# Fitting a minibinder to a bacterial nucleotidyl transferase domain

An exposed backbone poses an awkward chemical problem, because a binder that strips away its water must offer hydrogen bonds in return. This site, on a bacterial polymerase nucleotidyl transferase domain-containing protein, combined such a loop (G31 to T35) and the chain's N-terminus with hydrophobic patches and the charges of R140 and E147.

Target sequence: MFERVIKLCETFAKYNVEYLFVGKYGAILYGYPGTTQDIDIFPKKSKINCKNIVKALSELGFYMDEVLEKEIIAGKDFIQMRGGPFPLDLVFAPDGIESFEDAKKRSKVVDNRFPCASIEDIIASKRAAKRQRDKEELPRLESFKDELQRNQ

Starting binder, a helical protein of 71 residues: MKQELGFELNMELIKHLEEVEEKPTPETIEKAFEEFDKMIRIAEKTFGKDSVFLINYRDMREEFAEYVARR

The two are predicted to dock like this:
Amino acid sequence: MFERVIKLCETFAKYNVEYLFVGKYGAILYGYPGTTQDIDIFPKKSKINCKNIVKALSELGFYMDEVLEKEIIAGKDFIQMRGGPFPLDLVFAPDGIESFEDAKKRSKVVDNRFPCASIEDIIASKRAAKRQRDKEELPRLESFKDELQRNQ
Amino acid sequence: MKQELGFELNMELIKHLEEVEEKPTPETIEKAFEEFDKMIRIAEKTFGKDSVFLINYRDMREEFAEYVARR
């Protein structure tokens, strides 16, 4: 998976796709101890960016048909990709984050290749979603953030 | 330093866990346990006994052991 995610980053850069890793995989990239089966990305919702996403995902081997292409180009709020090298979700409207441009200003590029939403935005998004499975993980994510921000 | 170390530990662990998923042999399982034990030792020394790094890696190791016991 990790090497295949690097390939996604390289291909998205090739097509000038603007996006941020969010969700649990984003936290794992920051060093949060955990595993996940799903990779969530938050793409910029623009016609040019979404067309470039279609090209990049097709090159990566994700299943693509006319219905799915139109959904991606329209920036549908949540799209679960199929067939590709790993499970991938496109989250065009993450809860708790009002603007892609503001999230991008707070973002970091981890390991010089993973554009990630800030850890604060990742936590805020999980809190706003209010999912039952997140109730126990949120306090740990907040402790993780506090540990990263301490000088020691 | 903490972010970079945590990133590296996560990526190494994930590699070993993926190898078990693809080829669940005694060898791949033993290597995954060895990686868990190494990471727990590093986490305790670097972050301390009350750190989320140590707590989570211990929980993950226990969950993996239960997975292995069920096959």

All structures and binding outcomes here were computed, with no measured affinities behind them. Each design was built on the best one so far, the template, and compared with it.

## Helices 1 and 3 across the site

The first design combined F7->Y, S51->R and M60->F. The binder's F7 had packed against target F2, L29, V110, D111 and F114, S51 had hydrogen-bonded to target E147, and M60 had rested on target P33 and G34. Predicted binding worsened sharply, and no reliable pose emerged. A hydroxyl in a largely greasy pocket or extra bulk at the other positions could have been responsible.

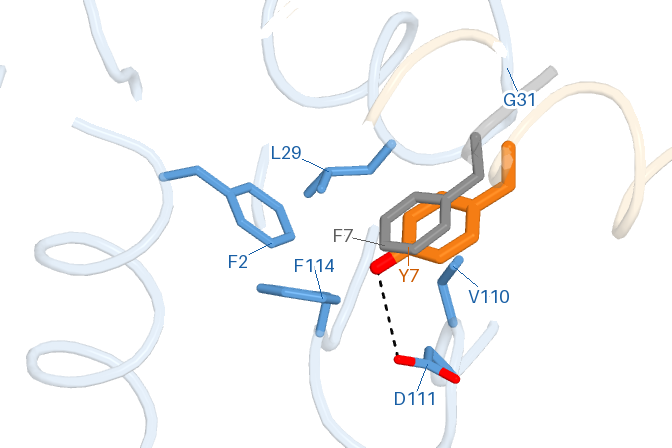
F7->Y near target F2, L29, V110 and F114, with the old side chain gray, the new one orange and target residues blue. Only one of the repeated predictions is pictured each time, with dashes for its possible hydrogen bonds; only those that persist from model to model count as bonds in the text.

Next came N10->L and E18->Y, both on helix 1. N10 had hydrogen-bonded to the backbone of target I28, G31 and Y32, and E18 to that of target M1. Modelled with the target, this variant seemed a far weaker binder, without a dependable placement. Leucine cannot hydrogen-bond through its side chain and tyrosine lacks glutamate's charge, so both backbone attachments may have suffered.

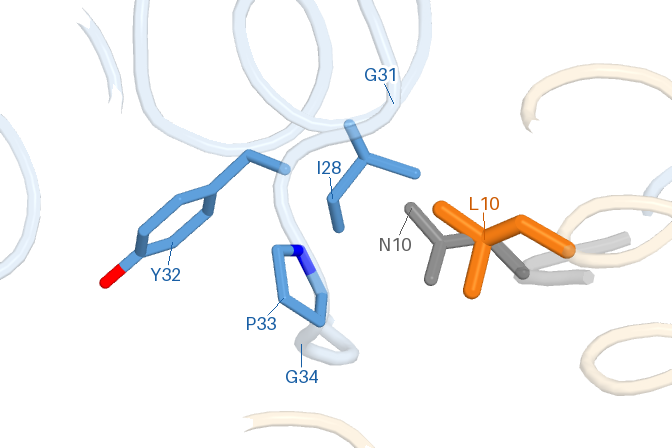
N10->L beside target I28, G31, Y32 and P33.

S51->Y, F53->I and N56->Y altered helix 3 and the loop before it. S51 had bonded to target E147, F53 had packed on target P33, F144 and E147, and N56 had bonded to target Y32, R140 and the P33 backbone. With these mutations the predicted interaction was badly undermined, leaving no trustworthy pose. Tyrosines were perhaps too large to reproduce the short polar links.

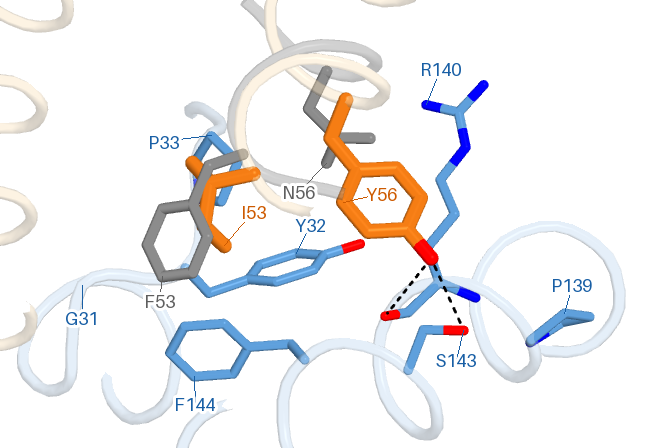
N56->Y and F53->I around target Y32, P33, R140 and F144.

## Facing the target's G31 and P33

Another design paired G6->A in helix 1 with Y57->G in helix 3. G6 had only grazed target G31, while Y57 had packed on target P33. Here the mutations raised predicted binding, and the design became the template. A6 now packed on target G31, G57 scarcely reached P33, and the binder's M1 gained contacts with target F144 and E147, although the binder's F53 lost target F144. Alanine favors a helix, and removing the tyrosine may have let the binder reseat, but neither mutation was tested alone.

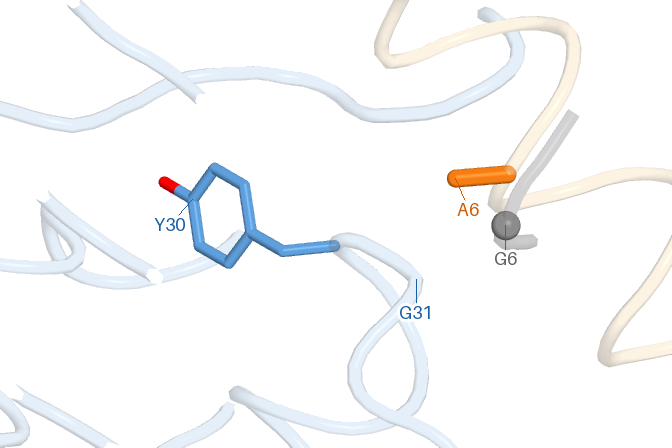
G6->A next to target Y30 and G31.

On this template came N10->D and E18->A. N10 had bonded to the backbone of target I28 and Y32, and E18 to that of target M1 and F2. Binding was predicted to worsen greatly, and the complex could not be placed with confidence. Aspartate resembles asparagine in shape but cannot donate hydrogen bonds to backbone carbonyls, and alanine offered the target's N-terminus no polar partner.

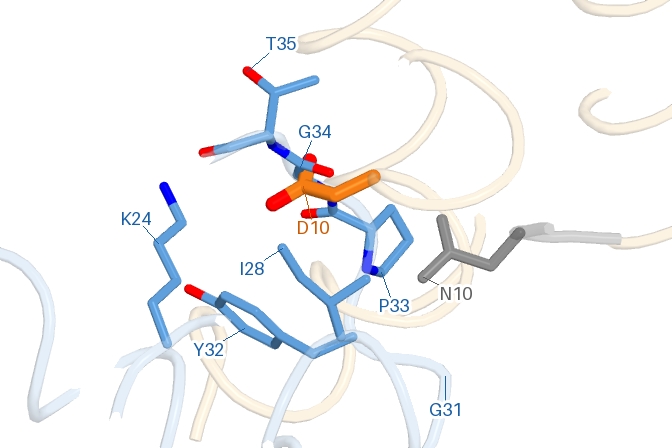
N10->D, laid onto the earlier design's pose, near target I28, G31, Y32 and P33.

## The two N-termini and target E147

M1->L and K2->S changed the binder's tip. Its M1 had packed on target F144, E147 and L148, with a backbone-to-backbone bond to E147, while K2 had no persistent partner. In the model the variant seemed no different as a binder, so the template stayed. L1 kept the same contacts and S2 remained free, suggesting that another flexible hydrophobic residue served equally well at position 1.

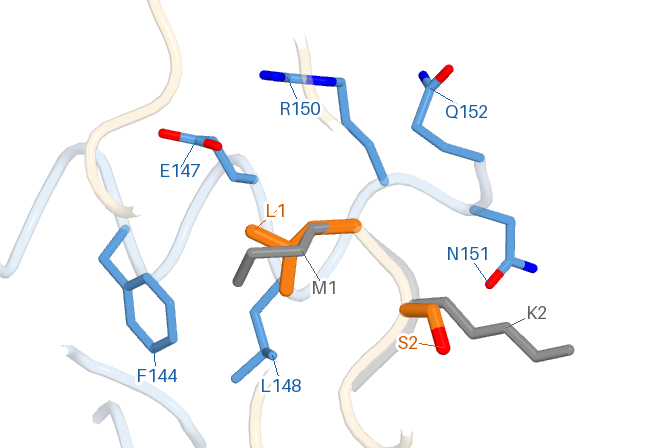
M1->L and K2->S near target F144, E147 and L148.

E18->M and S51->H followed, replacing the binder's links to the target's N-terminal backbone and to target E147, respectively. The computed interaction was severely undermined, with no credible pose. Methionine lacks a carboxylate, and histidine may not have fitted where serine's small hydroxyl did.

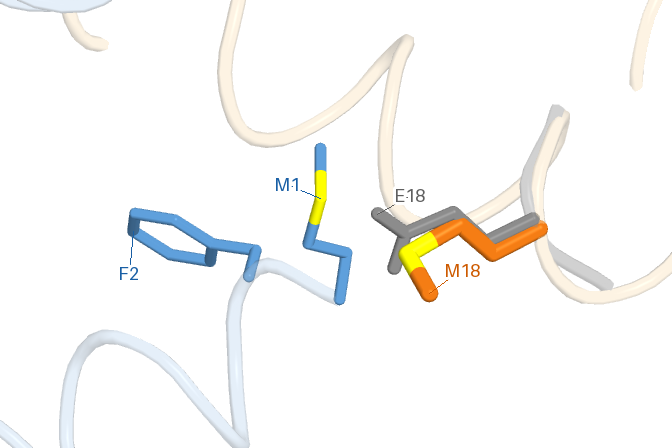
E18->M, laid onto the earlier design's pose, beside target M1 and F2.

The next design joined M1->L, E18->A and S51->A. The binder's M1 had lain on target F144, E147 and L148, E18 had held the target's N-terminus, and S51 had bonded to target E147. Here the mutations lowered predicted binding, and were dropped. L1 kept its packing, its backbone now bonding to target N151, but A18 made no lasting contact and A51 hardly touched E147. Since leucine had been tolerated, the missing polar links were the likelier cause. A pose survived with A18, which also cast suspicion on N10->D in the earlier pair.

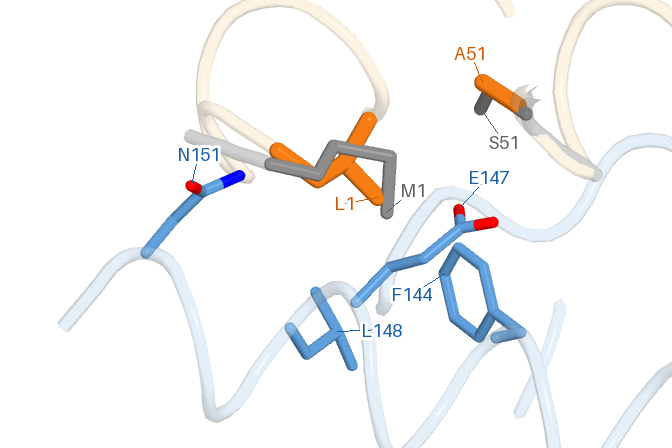
M1->L and S51->A near target F144, E147, L148 and N151.

## Around the target's Y32 and P33

M39->W, S51->Y and N56->W introduced large aromatic rings. M39, on helix 2, had touched target P33, S51 had bonded to target E147, and N56 had bridged the target's loop and R140. Predicted binding worsened steeply, and no convincing complex formed. Crowding around the protruding proline was a plausible cause, as was the loss of hydrogen bonds.

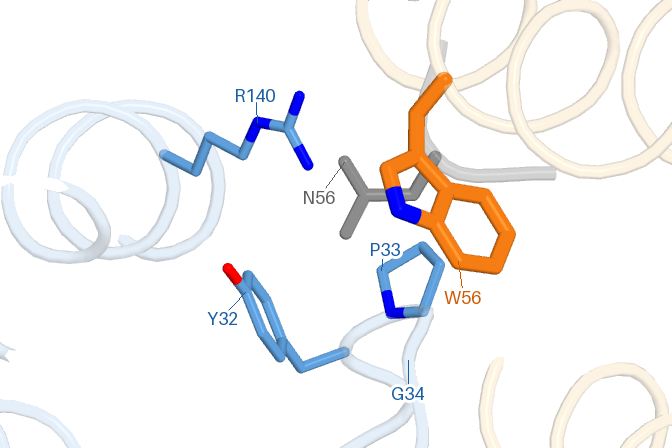
N56->W among target Y32, P33, G34 and R140.

Then came I14->K and F53->W. I14, on helix 1, had brushed target I28 and G34, and F53 had packed on target G31 and P33. The modelled variant appeared a much weaker binder and had no reliable pose. Lysine may have brought charge into a sheltered spot, or the larger indole may have pushed the loop away.

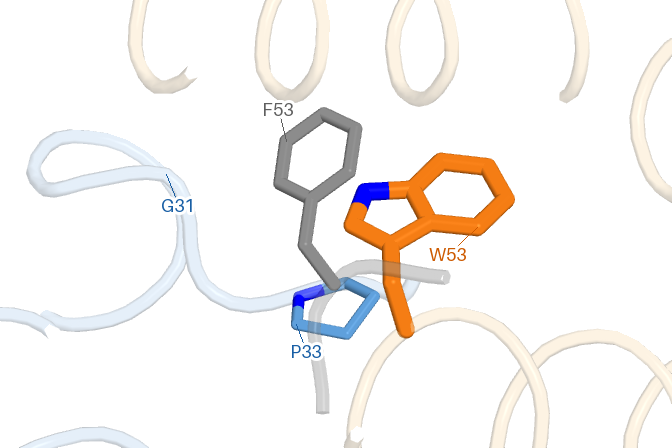
F53->W against target G31 and P33.

A6->Q was paired with N56->A. A6 had sat against target G31, and N56 had packed on target Y32 and P33 while bonding to the P33 backbone and R140. Owing to these mutations, the predicted interaction was heavily undermined. Q6 found a hydrogen bond to target E147, but A56 merely packed on target P33 and R140, and the binder's M1 lost target F144 and E147. The new bond apparently could not repay these losses.

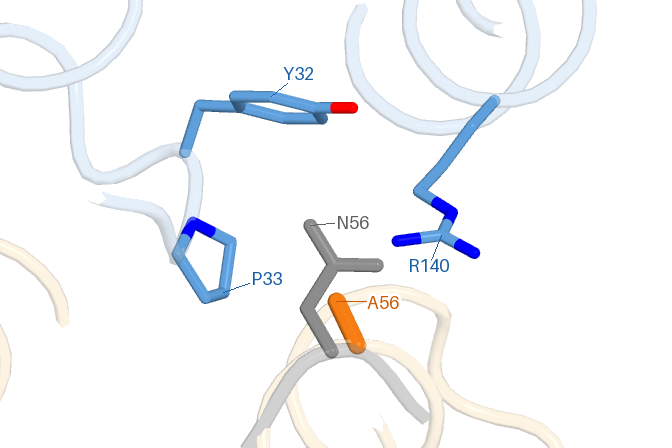
N56->A near target Y32, P33 and R140.

## The hydrophobic patch and its polar edges

M11->K, E18->R and F53->L came together. The binder's M11 had packed on target F2, I28 and L29, E18 had bonded to the target's N-terminal backbone, and F53 had covered target G31 and P33. Here the mutations lowered predicted binding drastically, leaving the pose undetermined. Lysine in a hydrophobic patch and arginine beside a positively charged N-terminus were both likely liabilities.

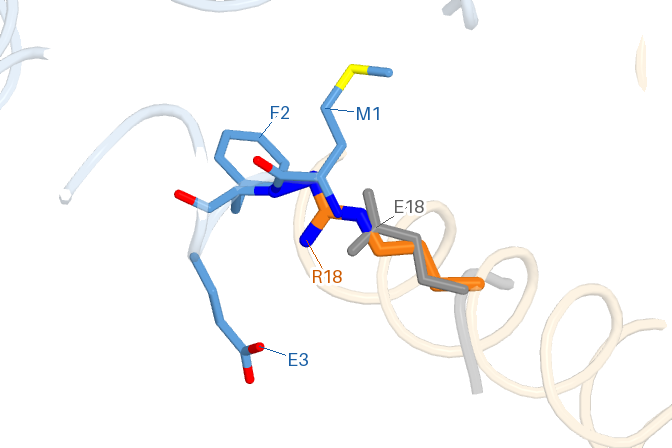
E18->R beside target M1, F2 and E3.

The following design carried K2->Q, F7->I and S51->T. K2 had been free, F7 had filled the patch around target L29, V110 and F114, and S51 had bonded to target E147. Computed binding worsened by a wide margin. The pose shifted, I7 touched only target L29 and Y30, and the binder's M1 lost target F144 and E147. Q2 and T51 only skimmed target N151 and E147, respectively. Isoleucine was probably too short to replace the ring, though the lost serine bond may have contributed.

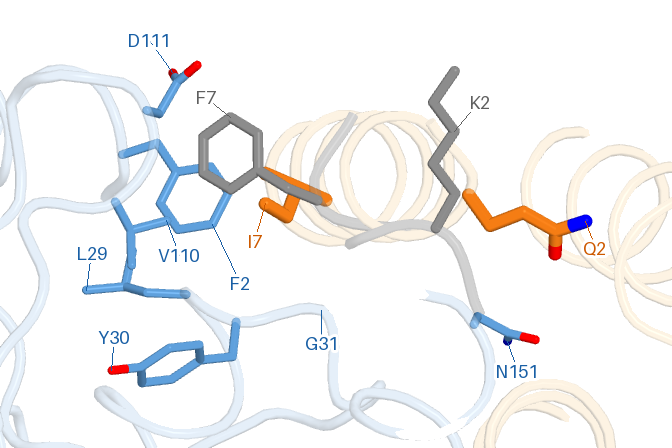
F7->I and K2->Q with target F2, L29, Y30, V110 and N151.

E18->D, F53->Q and N56->Q were tried next. E18 had bonded to the backbone of target M1 and F2, F53 had packed on target G31 and P33, and N56 had linked the target's loop to R140. The variant seemed a weaker binder in the modelled complex and was set aside. D18 bonded only to target M1, and Q53 retained only P33. Q56 bonded to target Y32 and the P33 backbone but just packed against R140. The glutamines may have cost hydrophobic cover and polar geometry.

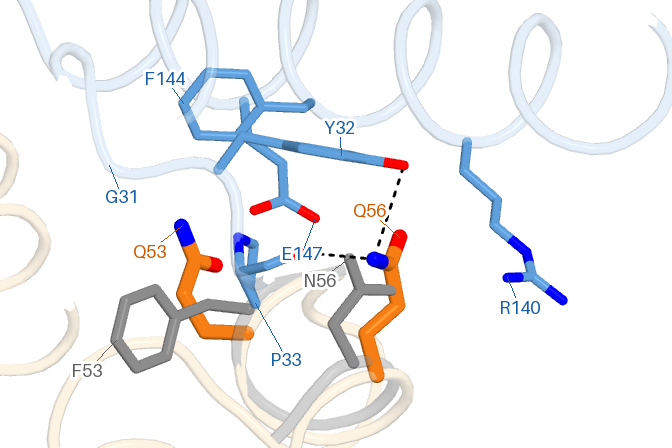
N56->Q and F53->Q near target G31, Y32, P33 and R140.

N10->W, M11->V and I55->Q formed another design. N10 had bonded to the target's loop backbone, M11 had packed on target F2, I28 and L29, and I55 had only brushed target R140. The predicted interaction was deeply undermined, and no pose could be trusted. Tryptophan was unlikely to fit asparagine's niche, and valine lacked methionine's reach.

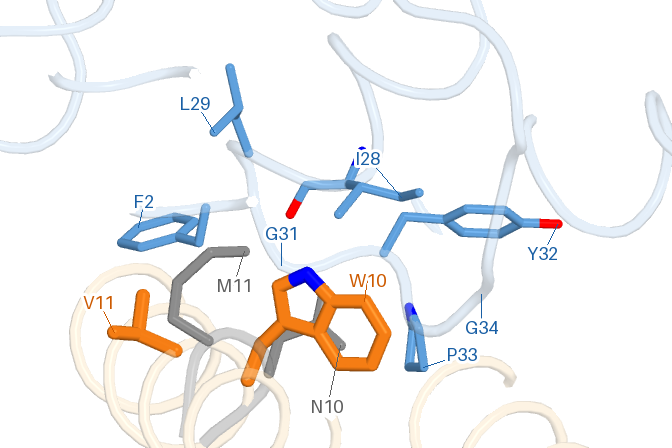
N10->W and M11->V near target F2, I28, L29 and Y32.

L5->E, E18->D and I55->V were then combined. L5 had no regular target contact, E18 had held the backbone of target M1 and F2, and I55 had lain at the edge of target R140. Here the mutations raised predicted binding, and all were kept. D18 preserved both backbone links, E5 stayed free and V55 still only grazed R140. Nearby, the binder's V52 gained packing on target R140, while losing target Y32 and E147, and N56 gained a bond to Y32. These small shifts did not clearly explain the gain, and D18 had also appeared in a design predicted to be weaker.

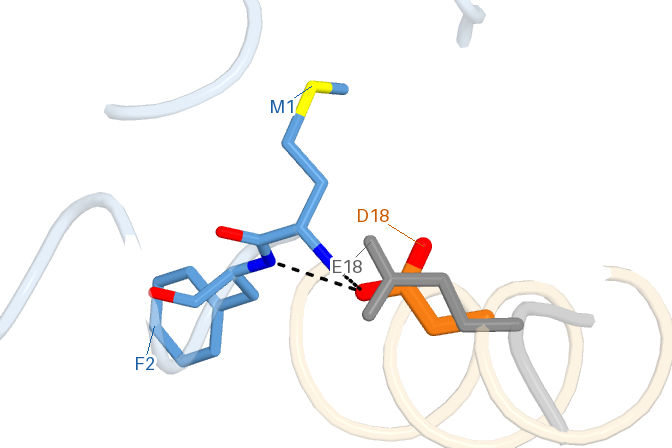
E18->D beside target M1 and F2.

## The whole interface

That design was the best overall, carrying L5->E, G6->A, E18->D, I55->V and Y57->G, with a confidently predicted interface.

Final binder: MKQEEAFELNMELIKHLDEVEEKPTPETIEKAFEEFDKMIRIAEKTFGKDSVFLVNGRDMREEFAEYVARR

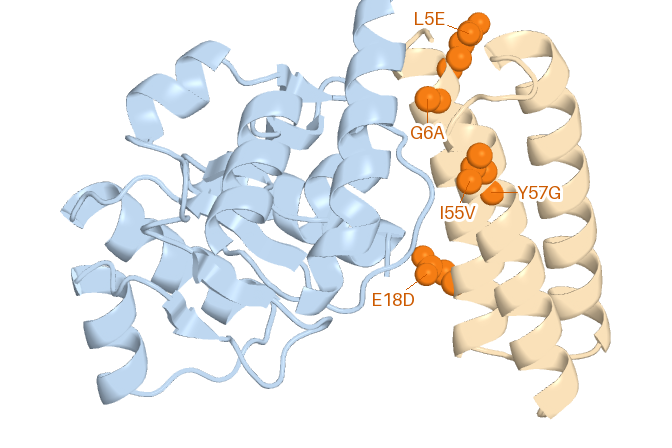
The final complex, with the target pale blue, the binder pale orange and side chains that differ from the start as orange spheres.

The predictions favored hydrophobic anchors with enough reach: the binder's F7 on target L29, V110 and F114, M11 on target F2, I28 and L29, and methionine or leucine at position 1 on target F144 and L148. The binder's F53 and M60 covered target P33, and the best design had small residues at positions 6 and 57.

They also favored compact, well-matched polar groups: the binder's N10 against the target's loop backbone, N56 between that loop and target R140, S51 on target E147, and a carboxylate at position 18 for the target's N-terminus. In the final model, the binder's D59 and E22 added salt bridges to target R140 and R4, respectively, though neither was varied.

Designs that put bulky side chains at these polar positions, removed their hydrogen bonds or brought positive charge onto the hydrophobic patch were predicted to bind worse. Because mutations always came in groups, these preferences remained inferences.